# Nanobody replacements against Veg protein

The target was Veg protein from Eubacteriales.

Target sequence: METIRTISSIKKSIEGHLGEKVTLKANGGRKKILVNDGVLESAYPSIFVIRLDNDTQRTVTYSYSDVLTQTVQLHFPG

Starting nanobody, numbered sequentially: DVQLVESGGGLVQAGGSLRLSCAASGFTFPDYIIYWGRQAPGKGREWVSGIYDKDSDTAYASSVKGRFTISRDNAKNTLYLQMNNLKPEDTALYYCARAVSEGHGYEHRTYWGQGTQVTVSS

Computed backbone of the complex, before any changes:
Amino acid sequence: METIRTISSIKKSIEGHLGEKVTLKANGGRKKILVNDGVLESAYPSIFVIRLDNDTQRTVTYSYSDVLTQTVQLHFPG
Amino acid sequence: DVQLVESGGGLVQAGGSLRLSCAASGFTFPDYIIYWGRQAPGKGREWVSGIYDKDSDTAYASSVKGRFTISRDNAKNTLYLQMNNLKPEDTALYYCARAVSEGHGYEHRTYWGQGTQVTVSS
């Protein structure tokens, strides 16, 4: 049974995990797969920001559309 | 060249207020996300508040929500942080930083200012 995903439901899910640890798997383009652990630091109307665990001076930014299209997949072990 | 220069820090008693400024040059504000972060003595950097240009939407760390207000003046290319009801735990070097406004997994090379020291005494 597939879960229907919308931008609204993705945004609500992400907002519910602010401040929590997250693992992301992302298609970096041209067959590059990125796996990172971090903290879901902030969420804006169109985008959210993950602070990377291995270097807290760096962040990565995704849109909710990136989640919808599976450009990035998020896992909240929490 | 991208430059971020913070000012407005100082020594203040608990319960007091300060207003920080971040003057930016080398890019135009409306096209970017700008954040305030802080680093307390002996600790790593902590995100405090950010503002998203297109919708003027803001986000805050839970520890400062309701006490701090981020804003910007695009005509002056300046970001502000109004800090009210300050606590000793807010003592830190406060810095601003820039991120791109696009998603798609862009990792940001952080453009940091030197920071401005905020010290809150009890």

All structures and binding outcomes here were computed predictions, with no measurements behind them.

## Round 1: asparagine in place of Gly50, arginine in place of Tyr52

In the binder's CDR2, Gly50 grazed target Tyr44, while Tyr52 rested against target Tyr44, Ser46 and Ile47. With asparagine and arginine in their places, predicted affinity fell sharply, and the starting design remained the parent. No reliable binding pose emerged. Crowding near Tyr44 or lost packing may have been responsible, but neither replacement could be blamed alone.

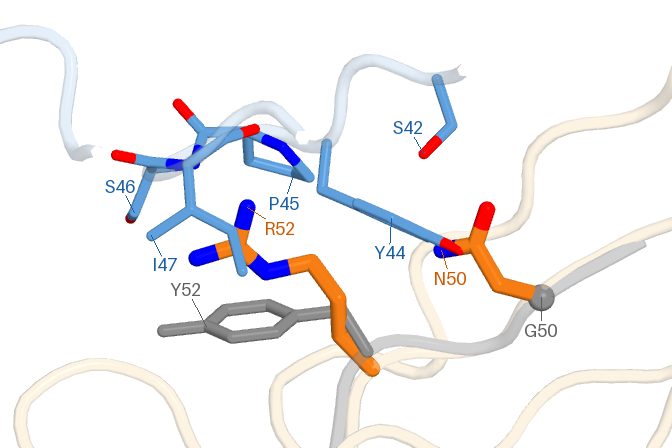
Arginine in place of Tyr52 and asparagine in place of Gly50, laid onto the parent's pose by target Ser42, Tyr44, Pro45, Ser46 and Ile47, with old side chains gray, new ones orange and target residues blue. These views use one predicted model apiece and draw its polar contacts as dashes; the text goes by what most predictions agree on, which may be fewer bonds.

## Round 2: glycine in place of His104, aspartate in place of Thr110

In CDR3, His104 hydrogen-bonded to target Asp66, and Thr110 to the backbone of target Gln57. The predicted effect of both replacements together was neutral, so the parent stayed. Gly104 only brushed target Thr61, Tyr62 and Asp66. Asp110 formed a salt bridge with target Arg51 but sat near the like-charged target Glu41, while binder Arg109 gained contact with Gln57. Gains and losses may have cancelled.

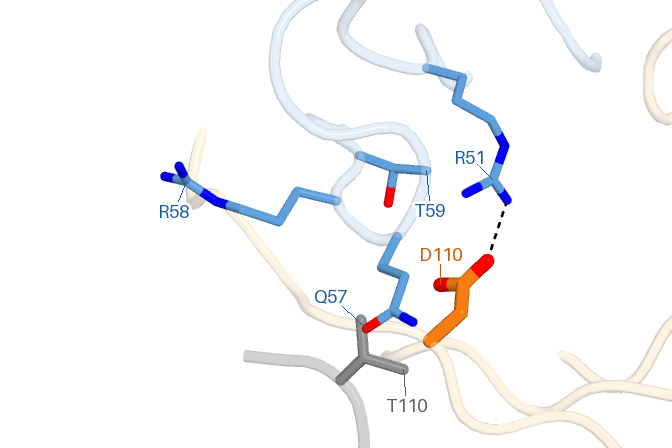
Aspartate in place of Thr110, with target Arg51, Gln57, Arg58 and Thr59.

## Round 3: tyrosine in place of both Ala59 and Gly103

Ala59 in CDR2 lay against target Tyr44, and Gly103 in CDR3 skimmed target Thr61, Tyr62, Ser63 and Asp66. The double tyrosine variant was expected to be a much weaker binder and was dropped. It could not be placed confidently on the target, perhaps because one or both sites lacked room for a ring.

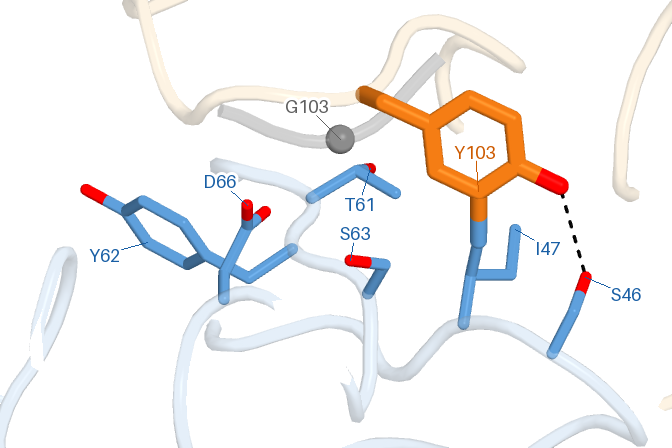
Tyrosine in place of Gly103, with target Ser46, Ile47, Thr61, Tyr62, Ser63 and Asp66.

## Round 4: isoleucine in place of Thr58

Thr58 in CDR2 had no lasting contact with the target. Predicted affinity rose with isoleucine, and this variant became the parent. Ile58 only grazed target Pro45, and binder Asp57 lost its packing against that proline, so the contacts did not explain the gain.

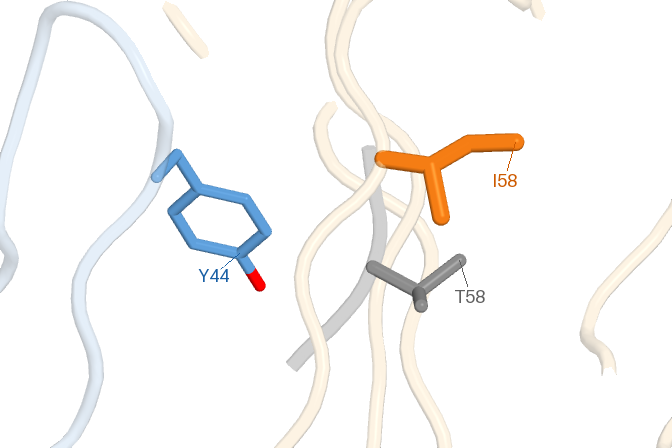
Isoleucine in place of Thr58, with target Tyr44.

## Round 5: aspartate in place of Thr110

In the new parent, Thr110 hydrogen-bonded to target Arg51 and to the backbone of target Gln57. Aspartate alone was expected to hurt and was not kept. It made a salt bridge with Arg51 and retained backbone pairing with Gln57, but the side-chain bond to Gln57 disappeared, as did binder Trp112's packing on Arg51. These losses and repulsion from nearby target Glu41 probably outweighed the salt bridge. In round 2, the accompanying glycine or the different parent may have masked the cost.

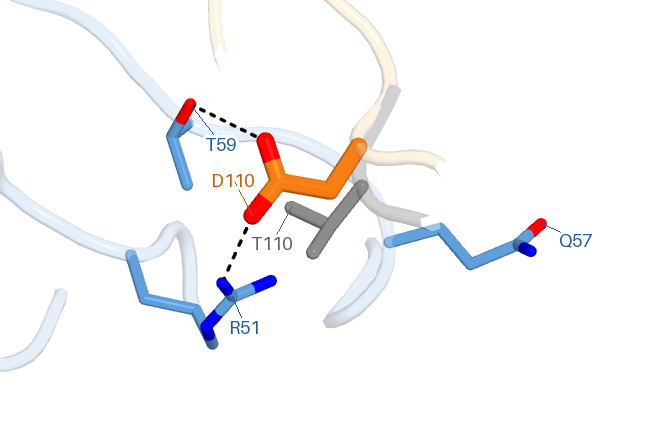
Aspartate in place of Thr110, with target Arg51, Gln57 and Thr59.

## Round 6: leucine in place of Asp57

Asp57 in CDR2 made only glancing contact with target Tyr44 and Pro45. The predicted effect of leucine was strongly negative, and the parent stood. No dependable pose was found. Such light contacts hardly explained the loss, though a polar, acidic side chain may have supported the loop's shape or suited its exposure to water.

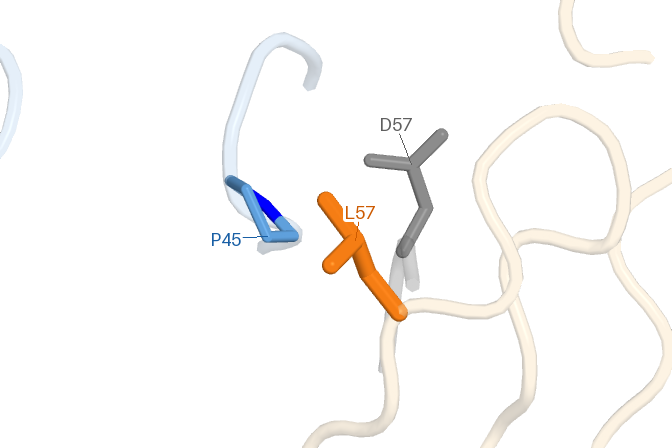
Leucine in place of Asp57, with target Pro45.

## Round 7: phenylalanine in place of Tyr106

Tyr106 in CDR3 lightly touched target Thr59, Val60 and Thr61. Phenylalanine left predicted affinity about level and was not adopted. Phe106 made a backbone-to-backbone hydrogen bond with Thr61, while binder Asp57 regained packing on target Pro45 and binder Arg109 bonded to target Gln57. The tyrosine hydroxyl appeared dispensable, as backbone pairing does not need it.

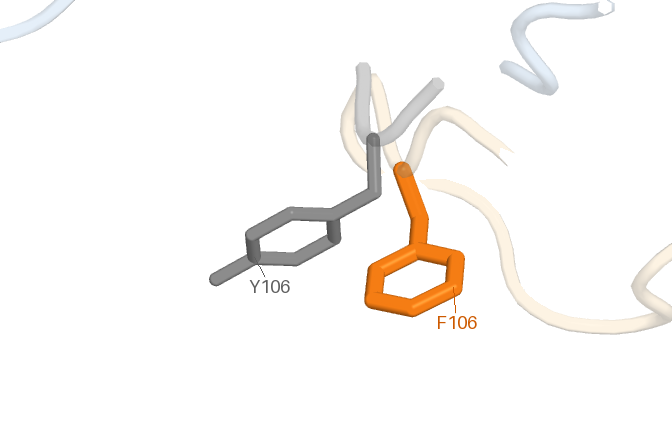
Phenylalanine in place of Tyr106, with no target residue near enough to draw.

## Round 8: proline in place of Ala59

Binder Ala59 still rested on target Tyr44. Proline was expected to hurt badly, so alanine stayed. The variant had no convincing pose. Proline restricts the backbone and lacks an amide hydrogen, which may have distorted the strand facing Tyr44.

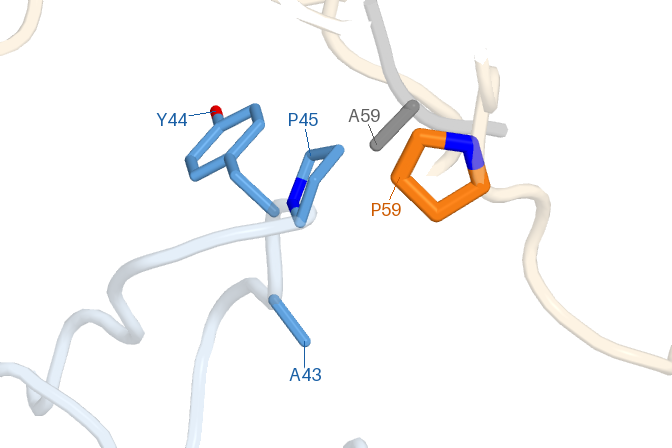
Proline in place of Ala59, with target Ala43, Tyr44 and Pro45.

## Round 9: leucine in place of Ile33, threonine in place of Tyr52

Ile33 in CDR1 and Tyr52 in CDR2 both pressed against target Tyr44 and Ile47. With both replaced, the design was expected to be a stronger binder and became the parent, retaining Ile58.

Leu33 packed against Tyr44, and Thr52 against Tyr44 and Ile47. Binder Tyr32 now reached target Ile47 and Thr61, and binder Asp57 settled on target Pro45. Binder Gly105, Glu107 and Trp112 lost contacts with target Thr61, Leu52 and Arg51, respectively. The pair may have let CDR1 and CDR2 fit this hydrophobic patch more closely, but their contributions were not separated.

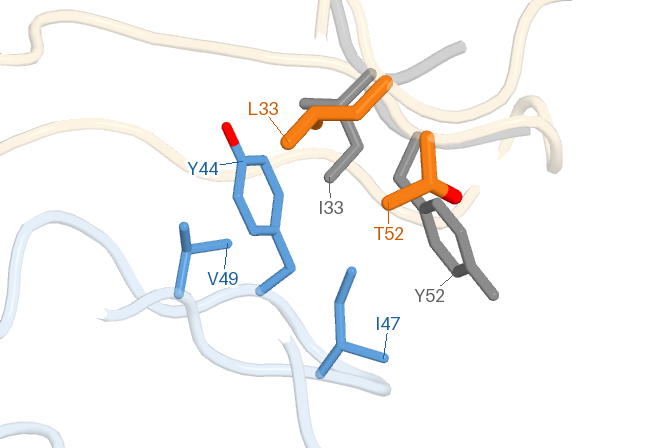
Threonine in place of Tyr52 and leucine in place of Ile33, with target Tyr44, Ile47 and Val49.

## Round 10: aspartate in place of Thr110

Binder Thr110 now packed against target Arg51 and hydrogen-bonded to both it and target Gln57. Predicted affinity fell with aspartate, and threonine was retained. The salt bridge to Arg51 again came with proximity to target Glu41 and reduced bonding to Gln57. Binder Glu107 gained packing, but binder Tyr32 and Tyr106 lost their hold on target Thr61. A neutral hydroxyl seemed better suited to this site of mixed charge.

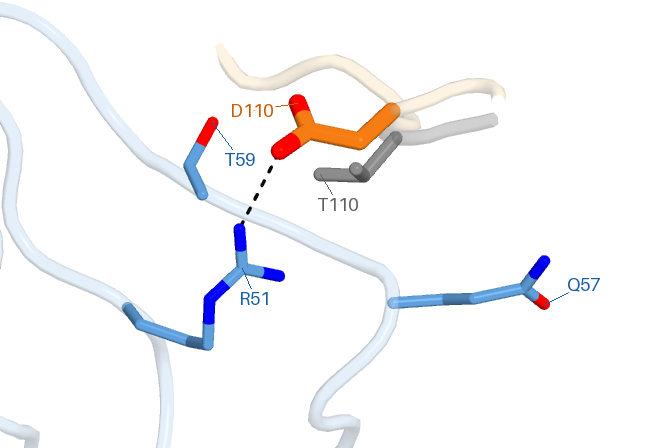
Aspartate in place of Thr110, beside target Arg51, Gln57 and Thr59.

## Round 11: glutamate in place of Asp57

In this parent, Asp57 lay against target Pro45 and Ser46 and hydrogen-bonded to the serine's side chain and backbone. Glutamate was expected neither to help nor to hurt, and was not carried forward. It reproduced those contacts, although binder Tyr32 lost its packing. Given the leucine result, the carboxylate seemed to matter more than side-chain length.

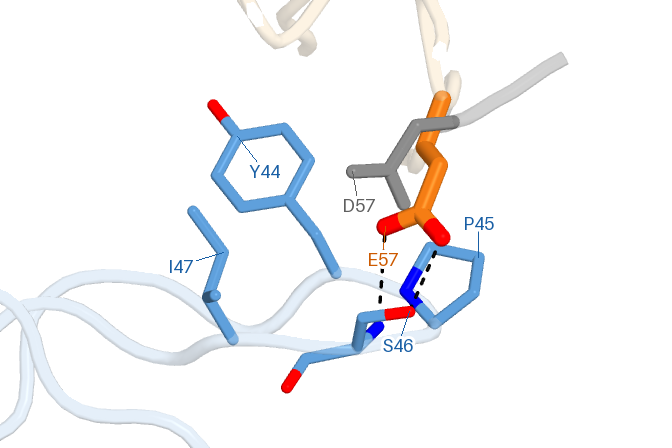
Glutamate in place of Asp57, with target Tyr44, Pro45, Ser46 and Ile47.

## Round 12: lysine in place of Ala59

Binder Ala59 sat against target Tyr44. Lysine had a negative predicted effect and was discarded. It packed against target Ala43 and Tyr44 and formed a salt bridge with target Glu15, so its contacts did not account for the decline. Confining a long, charged side chain here may have cost more than it returned.

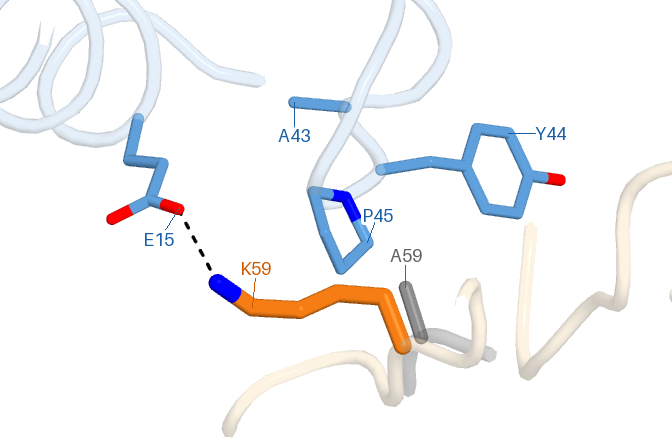
Lysine in place of Ala59, with target Glu15, Ala43, Tyr44 and Pro45.

## Round 13: threonine in place of Ile34

Ile34 in CDR1 made no persistent target contact. Predicted affinity hardly moved with threonine, and the parent was kept. Thr34 did not engage the target either. Contacts with target Thr61 shifted from binder Tyr32 and Tyr106 to binder Val100 and Gly105, apparently a roughly even trade.

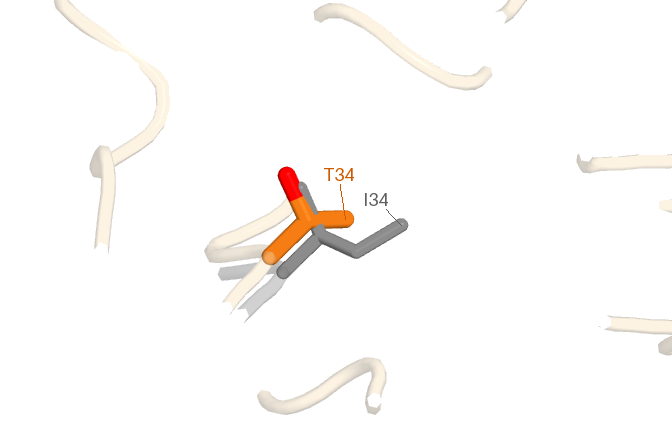
Threonine in place of Ile34, with no target residue close enough to show.

## Round 14: asparagine in place of His104

Binder His104, once bonded to target Asp66, had no stable target contact in this parent. The predicted effect of asparagine was negligible, so histidine remained. Asn104 was equally unengaged, suggesting that this position contributed little.

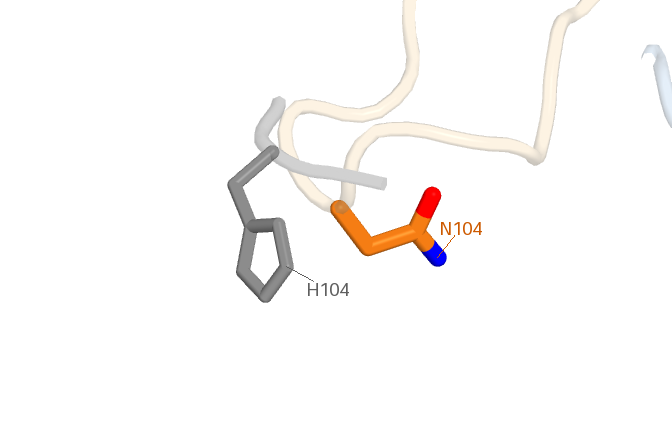
Asparagine in place of His104, with no target residue within drawing range.

## Round 15: serine in place of Tyr32

Tyr32 in CDR1 leaned on target Ile47 and Thr61. The serine variant was expected to bind about as well as the parent and did not displace it. Ser32 had no consistent target contact, which implied that the ring's packing was not essential.

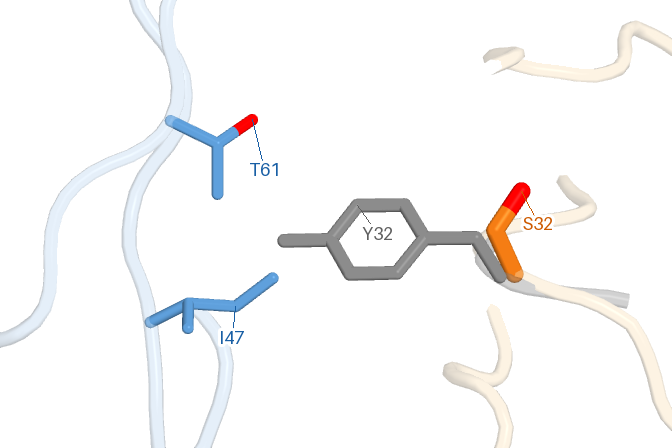
Serine in place of Tyr32, with target Ile47 and Thr61.

## Round 16: serine in place of Gly50

Binder Gly50 just brushed target Tyr44. With serine, predicted affinity fell steeply, and glycine stayed. As with the asparagine-containing variant of round 1, no trustworthy pose emerged. Even a small side chain may have taken space that Tyr44 needed.

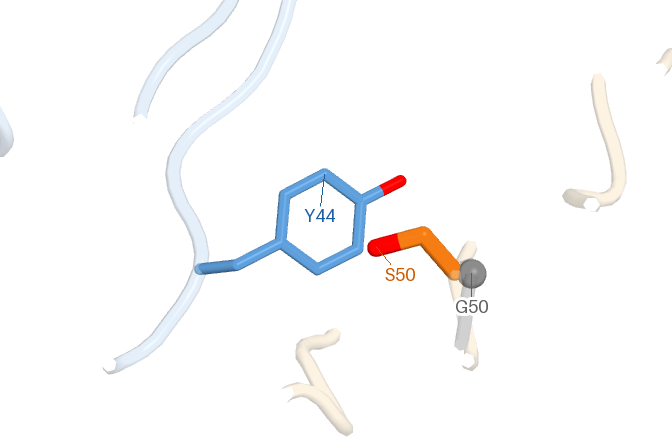
Serine in place of Gly50, laid onto the parent's pose beside target Tyr44.

## The final design

The best design came from round 9, with leucine in place of Ile33, threonine in place of Tyr52 and isoleucine in place of Thr58. It was expected to be a much stronger binder than the start, and its interface was modelled with moderate confidence.

Final sequence: DVQLVESGGGLVQAGGSLRLSCAASGFTFPDYLIYWGRQAPGKGREWVSGITDKDSDIAYASSVKGRFTISRDNAKNTLYLQMNNLKPEDTALYYCARAVSEGHGYEHRTYWGQGTQVTVSS

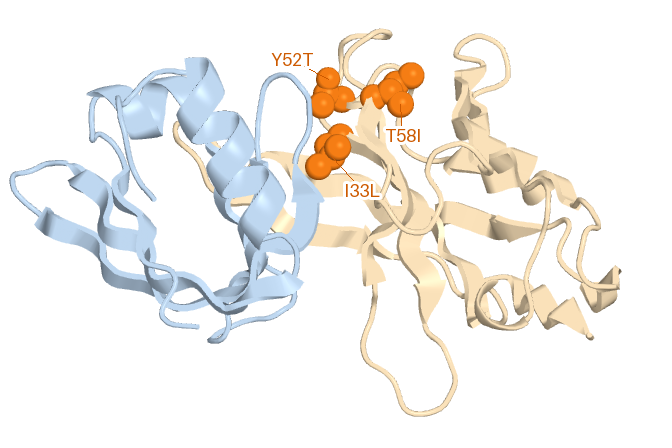
The whole final complex, with the target pale blue, the binder pale orange and side chains that differ from the start as orange spheres.

## What this target wanted from a binder

The predictions favored a close fit around target Tyr44, supplied by binder Leu33, Trp47, Thr52 and Ala59. They preferred glycine at binder position 50, alanine at 59, an acidic side chain at 57 facing target Ser46, and isoleucine over threonine at 58. Leu33 and Thr52 were favored as a pair.

In CDR3, Tyr106, His108 and Thr110 paired their backbones with target Thr61, Thr59 and Gln57, and Glu107 formed a salt bridge with target Arg58. Either aromatic residue tried served at 106, while neutral threonine was preferred at 110. Binder positions 32, 34 and 104 tolerated the small polar residues tried.

The predictions argued against any added side chain tried at 50, leucine at 57, proline or long side chains at 59, and aspartate at 110, even where a new salt bridge formed.